The target is a ricin B lectin domain-containing protein from Pilimelia.

Target sequence: MKRMFLAGAATAMAATLLTAAPAQAVGDTGSVRSVATDRCLDSNNDGVAYTHDCNGGGFQQWRRGSGPQGATFVNIATNRCLDSDHQGNLYTLGCSGNRYQQWHVIRTGVGLKVQNVATGRCLDSNYENSAYTLDCNGGNHQNWIF

Starting minibinder sequence: MVEIAEEVLKDPALSAEERRKGRVIKSMLERGGSEQGRQALERYLEALAPKSEVARRHLEALRAARQ

Modelled complex:
Amino acid sequence: MKRMFLAGAATAMAATLLTAAPAQAVGDTGSVRSVATDRCLDSNNDGVAYTHDCNGGGFQQWRRGSGPQGATFVNIATNRCLDSDHQGNLYTLGCSGNRYQQWHVIRTGVGLKVQNVATGRCLDSNYENSAYTLDCNGGNHQNWIF
Amino acid sequence: MVEIAEEVLKDPALSAEERRKGRVIKSMLERGGSEQGRQALERYLEALAPKSEVARRHLEALRAARQ
Repeated sequence: MKRMFLAGAATAMAATLLTAAPAQAVGDTGSVRSVATDRCLDSNNDGVAYTHDCNGGGFQQWRRGSGPQGATFVNIATNRCLDSDHQGNLYTLGCSGNRYQQWHVIRTGVGLKVQNVATGRCLDSNYENSAYTLDCNGGNHQNWIF
Repeated sequence: MVEIAEEVLKDPALSAEERRKGRVIKSMLERGGSEQGRQALERYLEALAPKSEVARRHLEALRAARQ
């Protein structure tokens, strides 16, 4: 009648899955510059996001932090978080911690990809100063320096 | 507020850039519903009112409701 014991062997240590803290996107403040266009990610008081010639101003400065599923980007001038939807629209909104405001930052040989946690789409821009998200690809329009 | 953006986006008078901005505002309203989105919508309607009767009508309604 004592057979229960104890398979405690499965200790697997489940607890041990201590993933290292995300290192790449935490604590930095600076510009987010497109490899393809050499222009900087920008957002205004209305929350519209776009790119513009890099000017060093607070509307082009982003504080990078960590959320539960990915990095966050907070605009220094407006204190709002970079956000995107399933249709590829890009904007800033009050920081809520939701998955649409979290991003996987992925190092490439050219720069950094910024992929939305909720939608799987990557931050992209063009020479018309539009910024948006698209299906991730290997192009320099989806590579960023920060 | 989302419905206002949707109706304005149907107006053929809008430029491509004005449409893109309208879609962004709609997304902000859908996802945040915040005072920020409402203010952005009002500014958007103000900019469109000279050329869009739909925008002008909704701007007047929004102002009346925000008393």

All structures and binding outcomes here are computed predictions, not measurements.

Q: Binder R20 grazes target S130, while binder M28 rests against target G47, Y91 and L93. Evaluate R20S with M28L: better binder, worse, or equivalent?

A: Much worse, as predicted. No reliable binding position emerges. Shorter, branched leucine may fit methionine's patch poorly, but either mutation could be responsible.

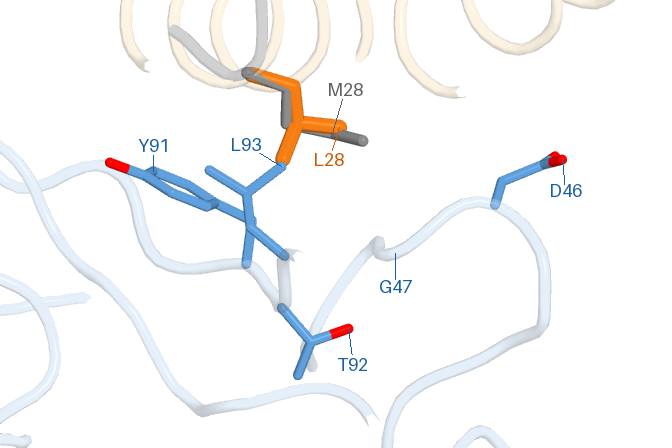
M28L overlaid on the parent's pose, with the old side chain gray, the new one orange, and target residues including G47, Y91 and L93 blue. Only one of the repeated predictions is pictured each time, with dashes for its possible hydrogen bonds; the discussion ignores those that don't recur across predictions.

Q: Binder R23 brushes target N89. Binder R31 forms a salt bridge with target D83, hydrogen-bonds to Y91, and lies against Y91 and Y100. Does the R23L, R31Y mutant hold on more tightly?

A: Seemingly not; its predicted grip loosens sharply, leaving its placement uncertain. Tyrosine cannot replace arginine's positive charge beside target D83, a plausible cause, though R23L may contribute.

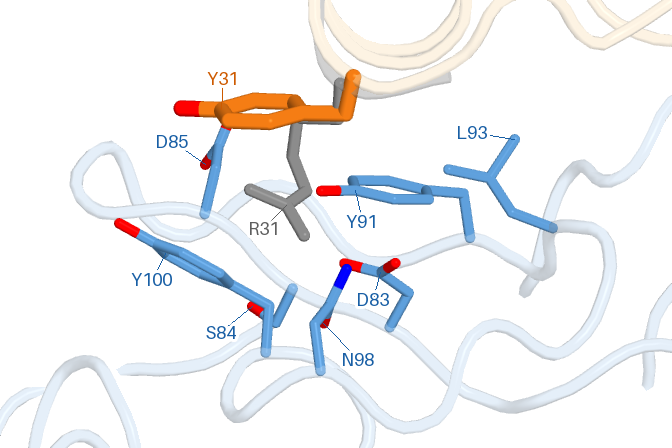
R31Y overlaid on the parent's pose, near target D83, Y91 and Y100.

Q: Neither E17 nor G37 of the binder touches the target consistently. Is E17K with G37F bad news for binding?

A: No, good news: predicted binding rises, and both mutations enter the parent sequence. F37 settles against target D46, R80 and L93, while K17 skims target E128. Binder R20 gains a salt bridge to E128. Meanwhile, binder S27 loses its hydrogen bond to target N89, and binder Q36 loses its packing against target R80 and its hydrogen bond to the T92 backbone. The new ring plausibly fills empty space, although the two mutations' effects cannot be separated.

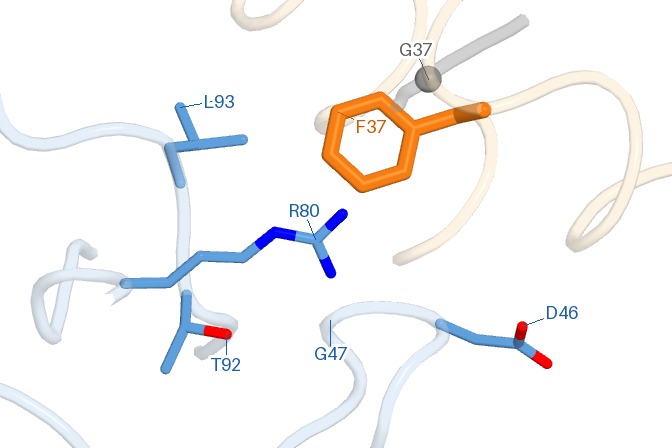
G37F beside target D46, R80 and L93.

Q: Binder M28 covers target G47, Y91 and L93, and binder R43 forms a salt bridge with target D46. Is M28Q with R43M expected to increase affinity?

A: No; a large decrease is expected, with no dependable complex. Putting a polar amide on a largely hydrophobic patch and removing a charge pair could both be costly.

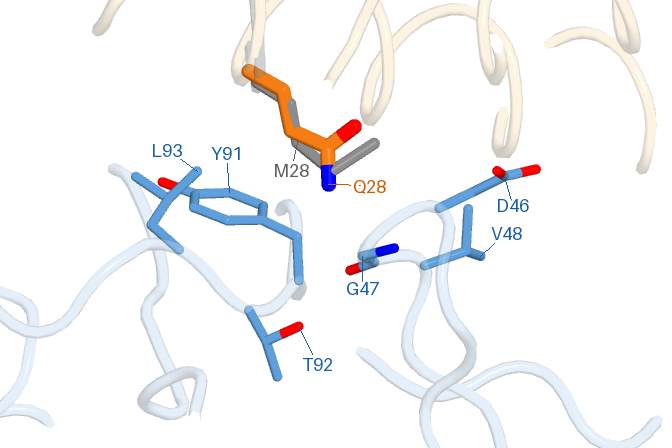
M28Q overlaid on the parent's pose, near target G47, Y91 and L93.

Q: Would you expect M28F alone, at that same patch of target G47, Y91 and L93, to help the binder engage?

A: No, it should greatly hinder engagement, and the mutant cannot be placed reliably. Hydrophobicity seems insufficient: methionine's slender, flexible chain may fit where a rigid ring cannot.

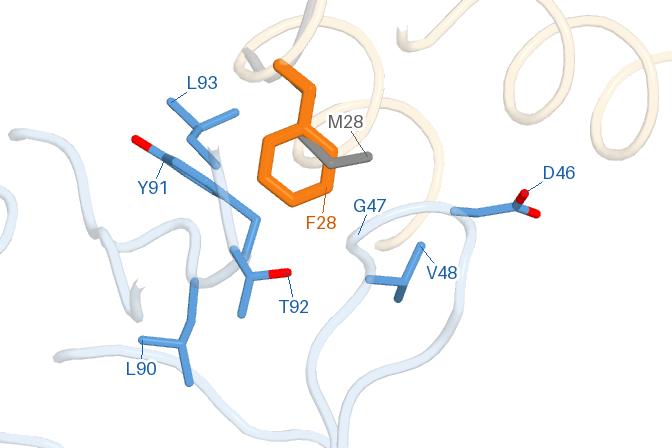
M28F overlaid on the parent's pose, near target G47, Y91 and L93.

Q: Binder R31 and R43 pair with target D83 and D46, respectively. Would R31N with R43E make the binder better?

A: Probably not; it looks far worse, with no convincing bound arrangement. Both salt bridges are presumably lost, and glutamate may repel target D46.

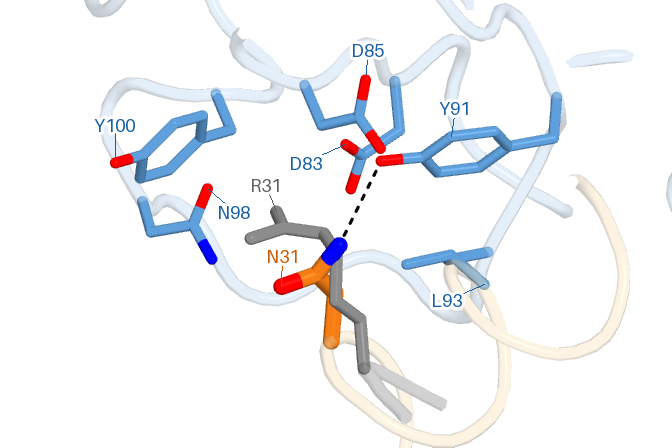
R31N with target D83, Y91 and Y100.

Q: Binder R23 lightly touches target N89, while binder R31 engages target D83, Y91 and Y100. Evaluate R23V with R31S: better, worse, or equivalent?

A: A far worse binder is predicted, its position unresolved. Serine probably lacks the reach and charge to stand in for R31, though R23V could share the blame.

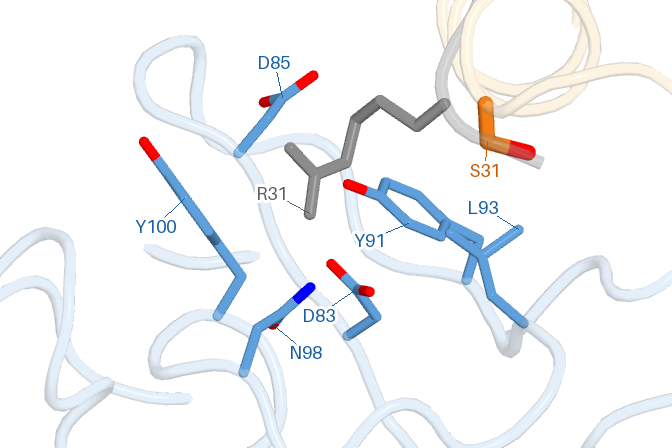
R31S overlaid on the parent's pose, near target D83, Y91 and Y100.

Q: R43, on the binder's third helix, pairs with D46 in a target loop. Does the R43Y mutant hold on more tightly?

A: Seemingly not; its modelled grip loosens greatly, and no clear docking position remains. This single mutation suggests that the charge pair matters and that a neutral aromatic is no substitute.

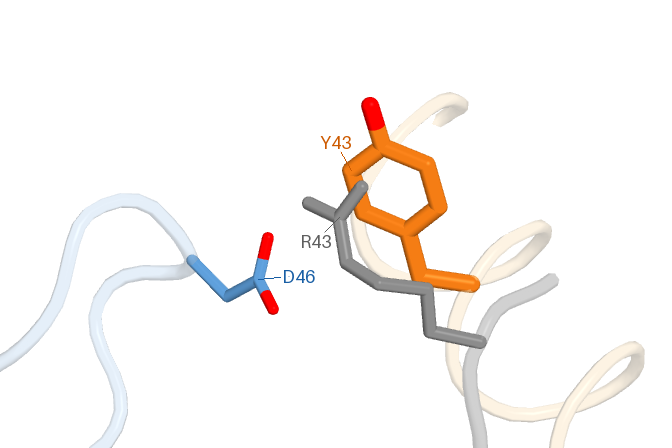
R43Y with target D46.

Q: Binder Y44, also on the third helix, makes no lasting target contact. Is Y44Q bad news for binding?

A: Yes, predicted binding suffers. Q44 makes no lasting contact either, but binder R20 loses its salt bridge to target E128. Contacts at position 44 do not explain this; tyrosine might support the binder's own fold.

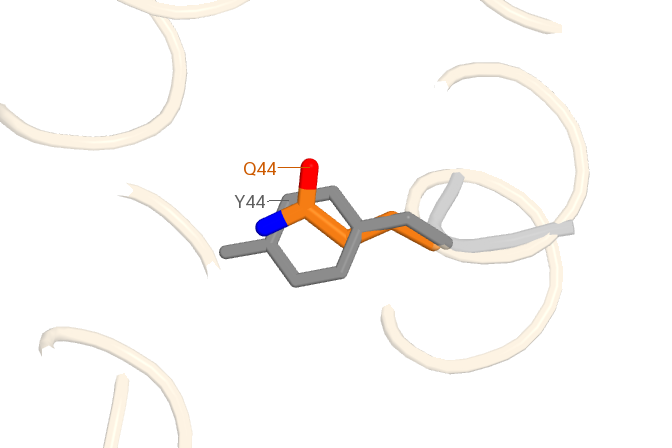
Y44Q, with no target residue close enough to draw.

Q: Binder R20 pairs with target E128 and hydrogen-bonds to S130, while binder R43 pairs with target D46. Is R20S with R43Q expected to increase affinity?

A: No; a steep decrease is expected, and the complex is poorly defined. Two positive charges facing acidic target loops disappear together, likely weakening the attraction.

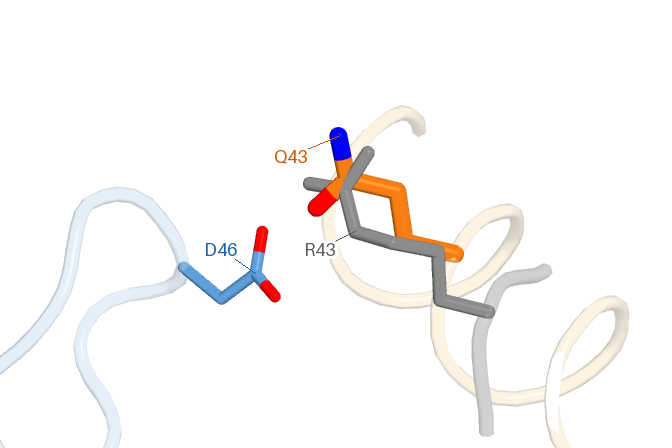
R43Q with target D46.

Q: Binder G32 just reaches target L93, and binder R43 bridges to target D46. Would you expect G32D with R43K to help engagement?

A: No, it should hinder engagement severely, and no trustworthy placement emerges. Lysine keeps the charge but may miss arginine's reach and hydrogen-bond geometry. Alternatively, aspartate may sit badly beside the target's hydrophobic L93.

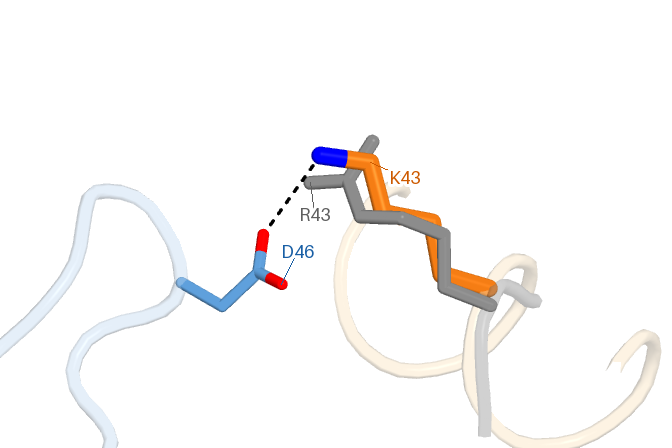
R43K with target D46.

Q: G32, on the binder's second helix, only grazes target L93. Would G32L make the binder better?

A: Probably not; it looks much worse, with no settled binding position. There may be too little room for leucine, or the backbone may need a shape that glycine adopts more easily.

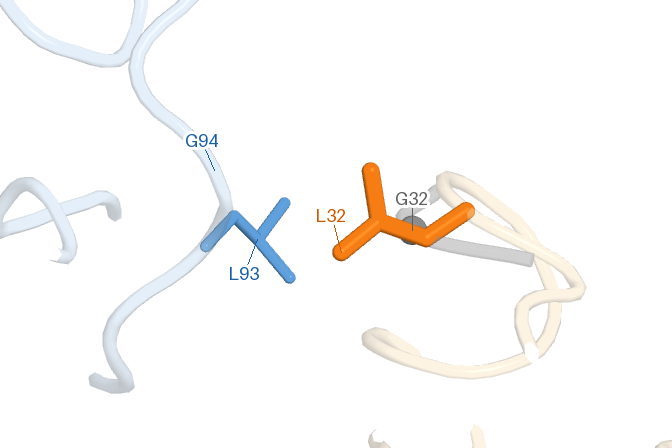
G32L overlaid on the parent's pose, near target L93 and G94.

Q: Binder S27 hydrogen-bonds to target D85, and binder R31 meets target D83, Y91 and Y100. Evaluate S27T with R31M: better, worse, or equivalent?

A: Far worse in the prediction, with no reliable bound structure. Threonine retains a hydroxyl, whereas methionine cannot form a salt bridge, so R31M is the likelier cause.

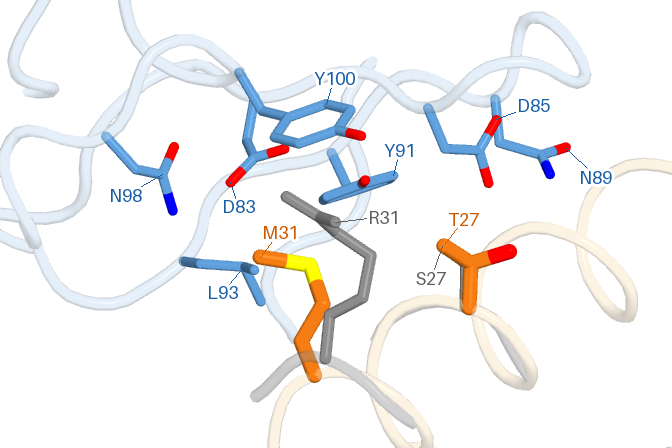
R31M and S27T overlaid on the parent's pose, near target D83, D85 and Y91.

Q: Binder S27 hydrogen-bonds to target D85, while binder G32 skims target L93. Does the S27L, G32V mutant hold on more tightly?

A: Seemingly not; its computed grip is far looser and its placement doubtful. Losing glycine may hurt as it does in G32L, and leucine could also be too large at position 27.

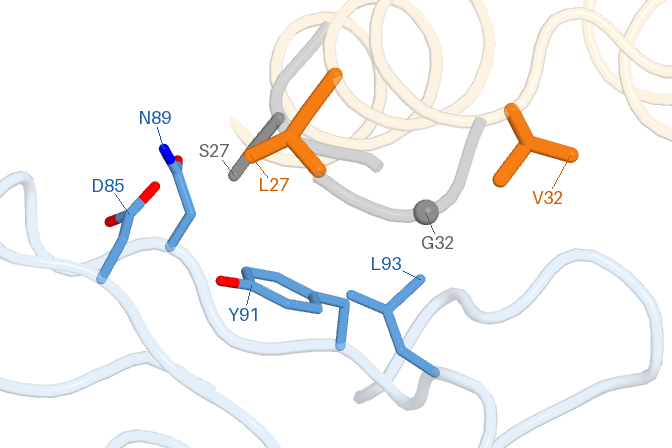
S27L and G32V with target D85, N89, Y91 and L93.

Q: Binder S27 has its hydrogen bond to target D85, and binder Q36 brushes target R80 and G94. Is S27V with Q36D bad news for binding?

A: No, good news: predicted binding rises, and both mutations join the parent sequence. V27 lies against target Y91 and D36 lightly touches target R80, while binder R20 loses its salt bridge to target E128. Compact hydrophobic packing may outweigh the lost hydrogen bond, and aspartate may suit the positive R80, but neither mutation is tested alone.

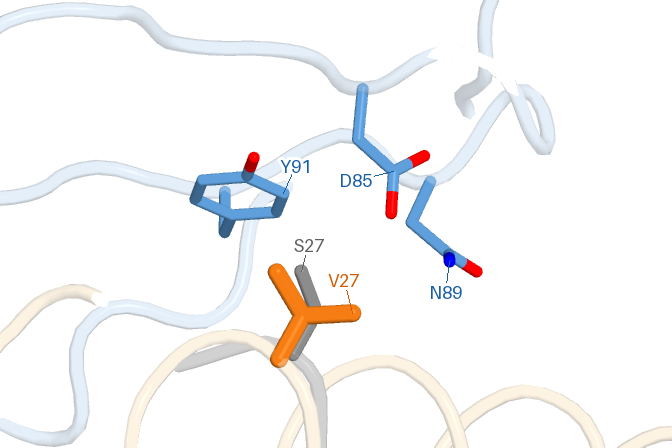
S27V beside target D85, N89 and Y91.

Q: A40, on the binder's third helix, sits against target D46. Is A40N expected to increase affinity?

A: No; a large decrease is expected, without a well-defined complex. Asparagine may crowd a close fit and disturb binder R43's pairing with the same aspartate.

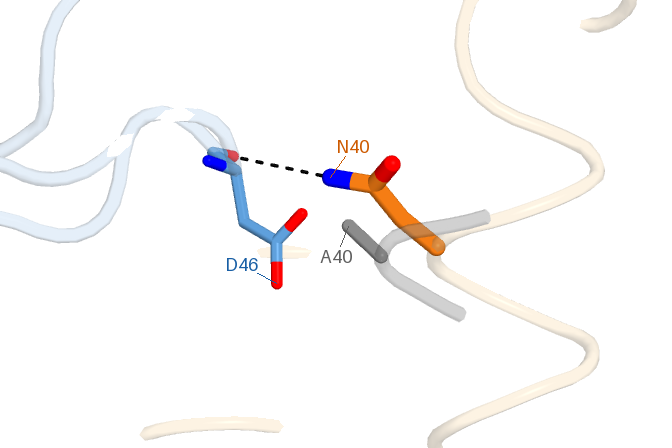
A40N with target D46.

Q: V24, on the binder's second helix, presses against target N89 and Y91. Would you expect V24A to help engagement?

A: Yes, it should help greatly, and the mutation is kept. A24 only brushes target N89, L90 and Y91, but other contacts appear. Binder K17 hydrogen-bonds to the backbone of target E128, binder R20 rests on target Y132, and binder K21 meets target V48. The smaller side chain may let this end of the helix settle closer.

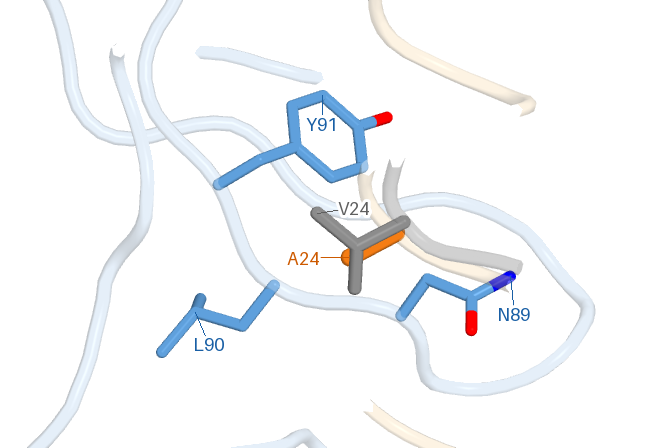
V24A beside target N89, L90 and Y91.

The best design overall carries E17K, V24A, S27V, Q36D and G37F. It is predicted to bind far better than the starting sequence, through a confidently modelled interface.

Final sequence: MVEIAEEVLKDPALSAKERRKGRAIKVMLERGGSEDFRQALERYLEALAPKSEVARRHLEALRAARQ

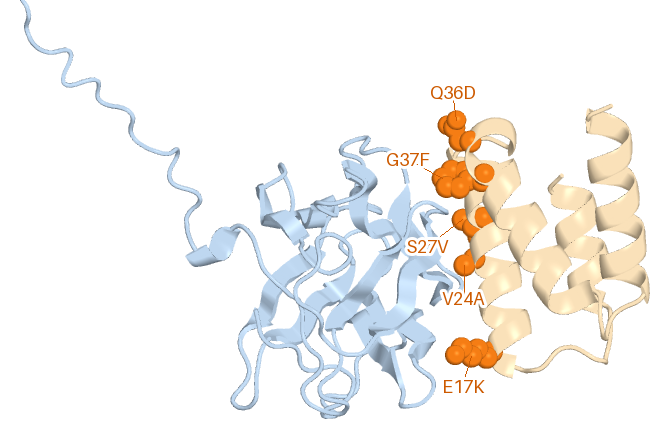
The final complex, with the target pale blue, the binder pale orange, and side chains that differ from the start as orange spheres.

The predictions favor a binder whose second and third helices cover target Y91 and L93 with hydrophobic side chains and meet the nearby aspartates with arginines. On the binder, that means flexible methionine at 28, R31 facing target D83, and R43 facing target D46. Every mutant replacing one of these three fares far worse, although R31 is never changed alone. Binder V27 and F37 extend the packing, each having arrived with a partner mutation, while the long side chains of K17, R20 and K21 reach target E128, Y132 and V48.

Elsewhere on the binder, the predictions favor small residues: alanine at 24 and 40, and glycine at 32. They argue against adding bulk at these sites, putting a rigid ring at 28, or removing the positive charge at 31 or 43. They also favor keeping Y44 over glutamine, even though it has no steady contact with the target.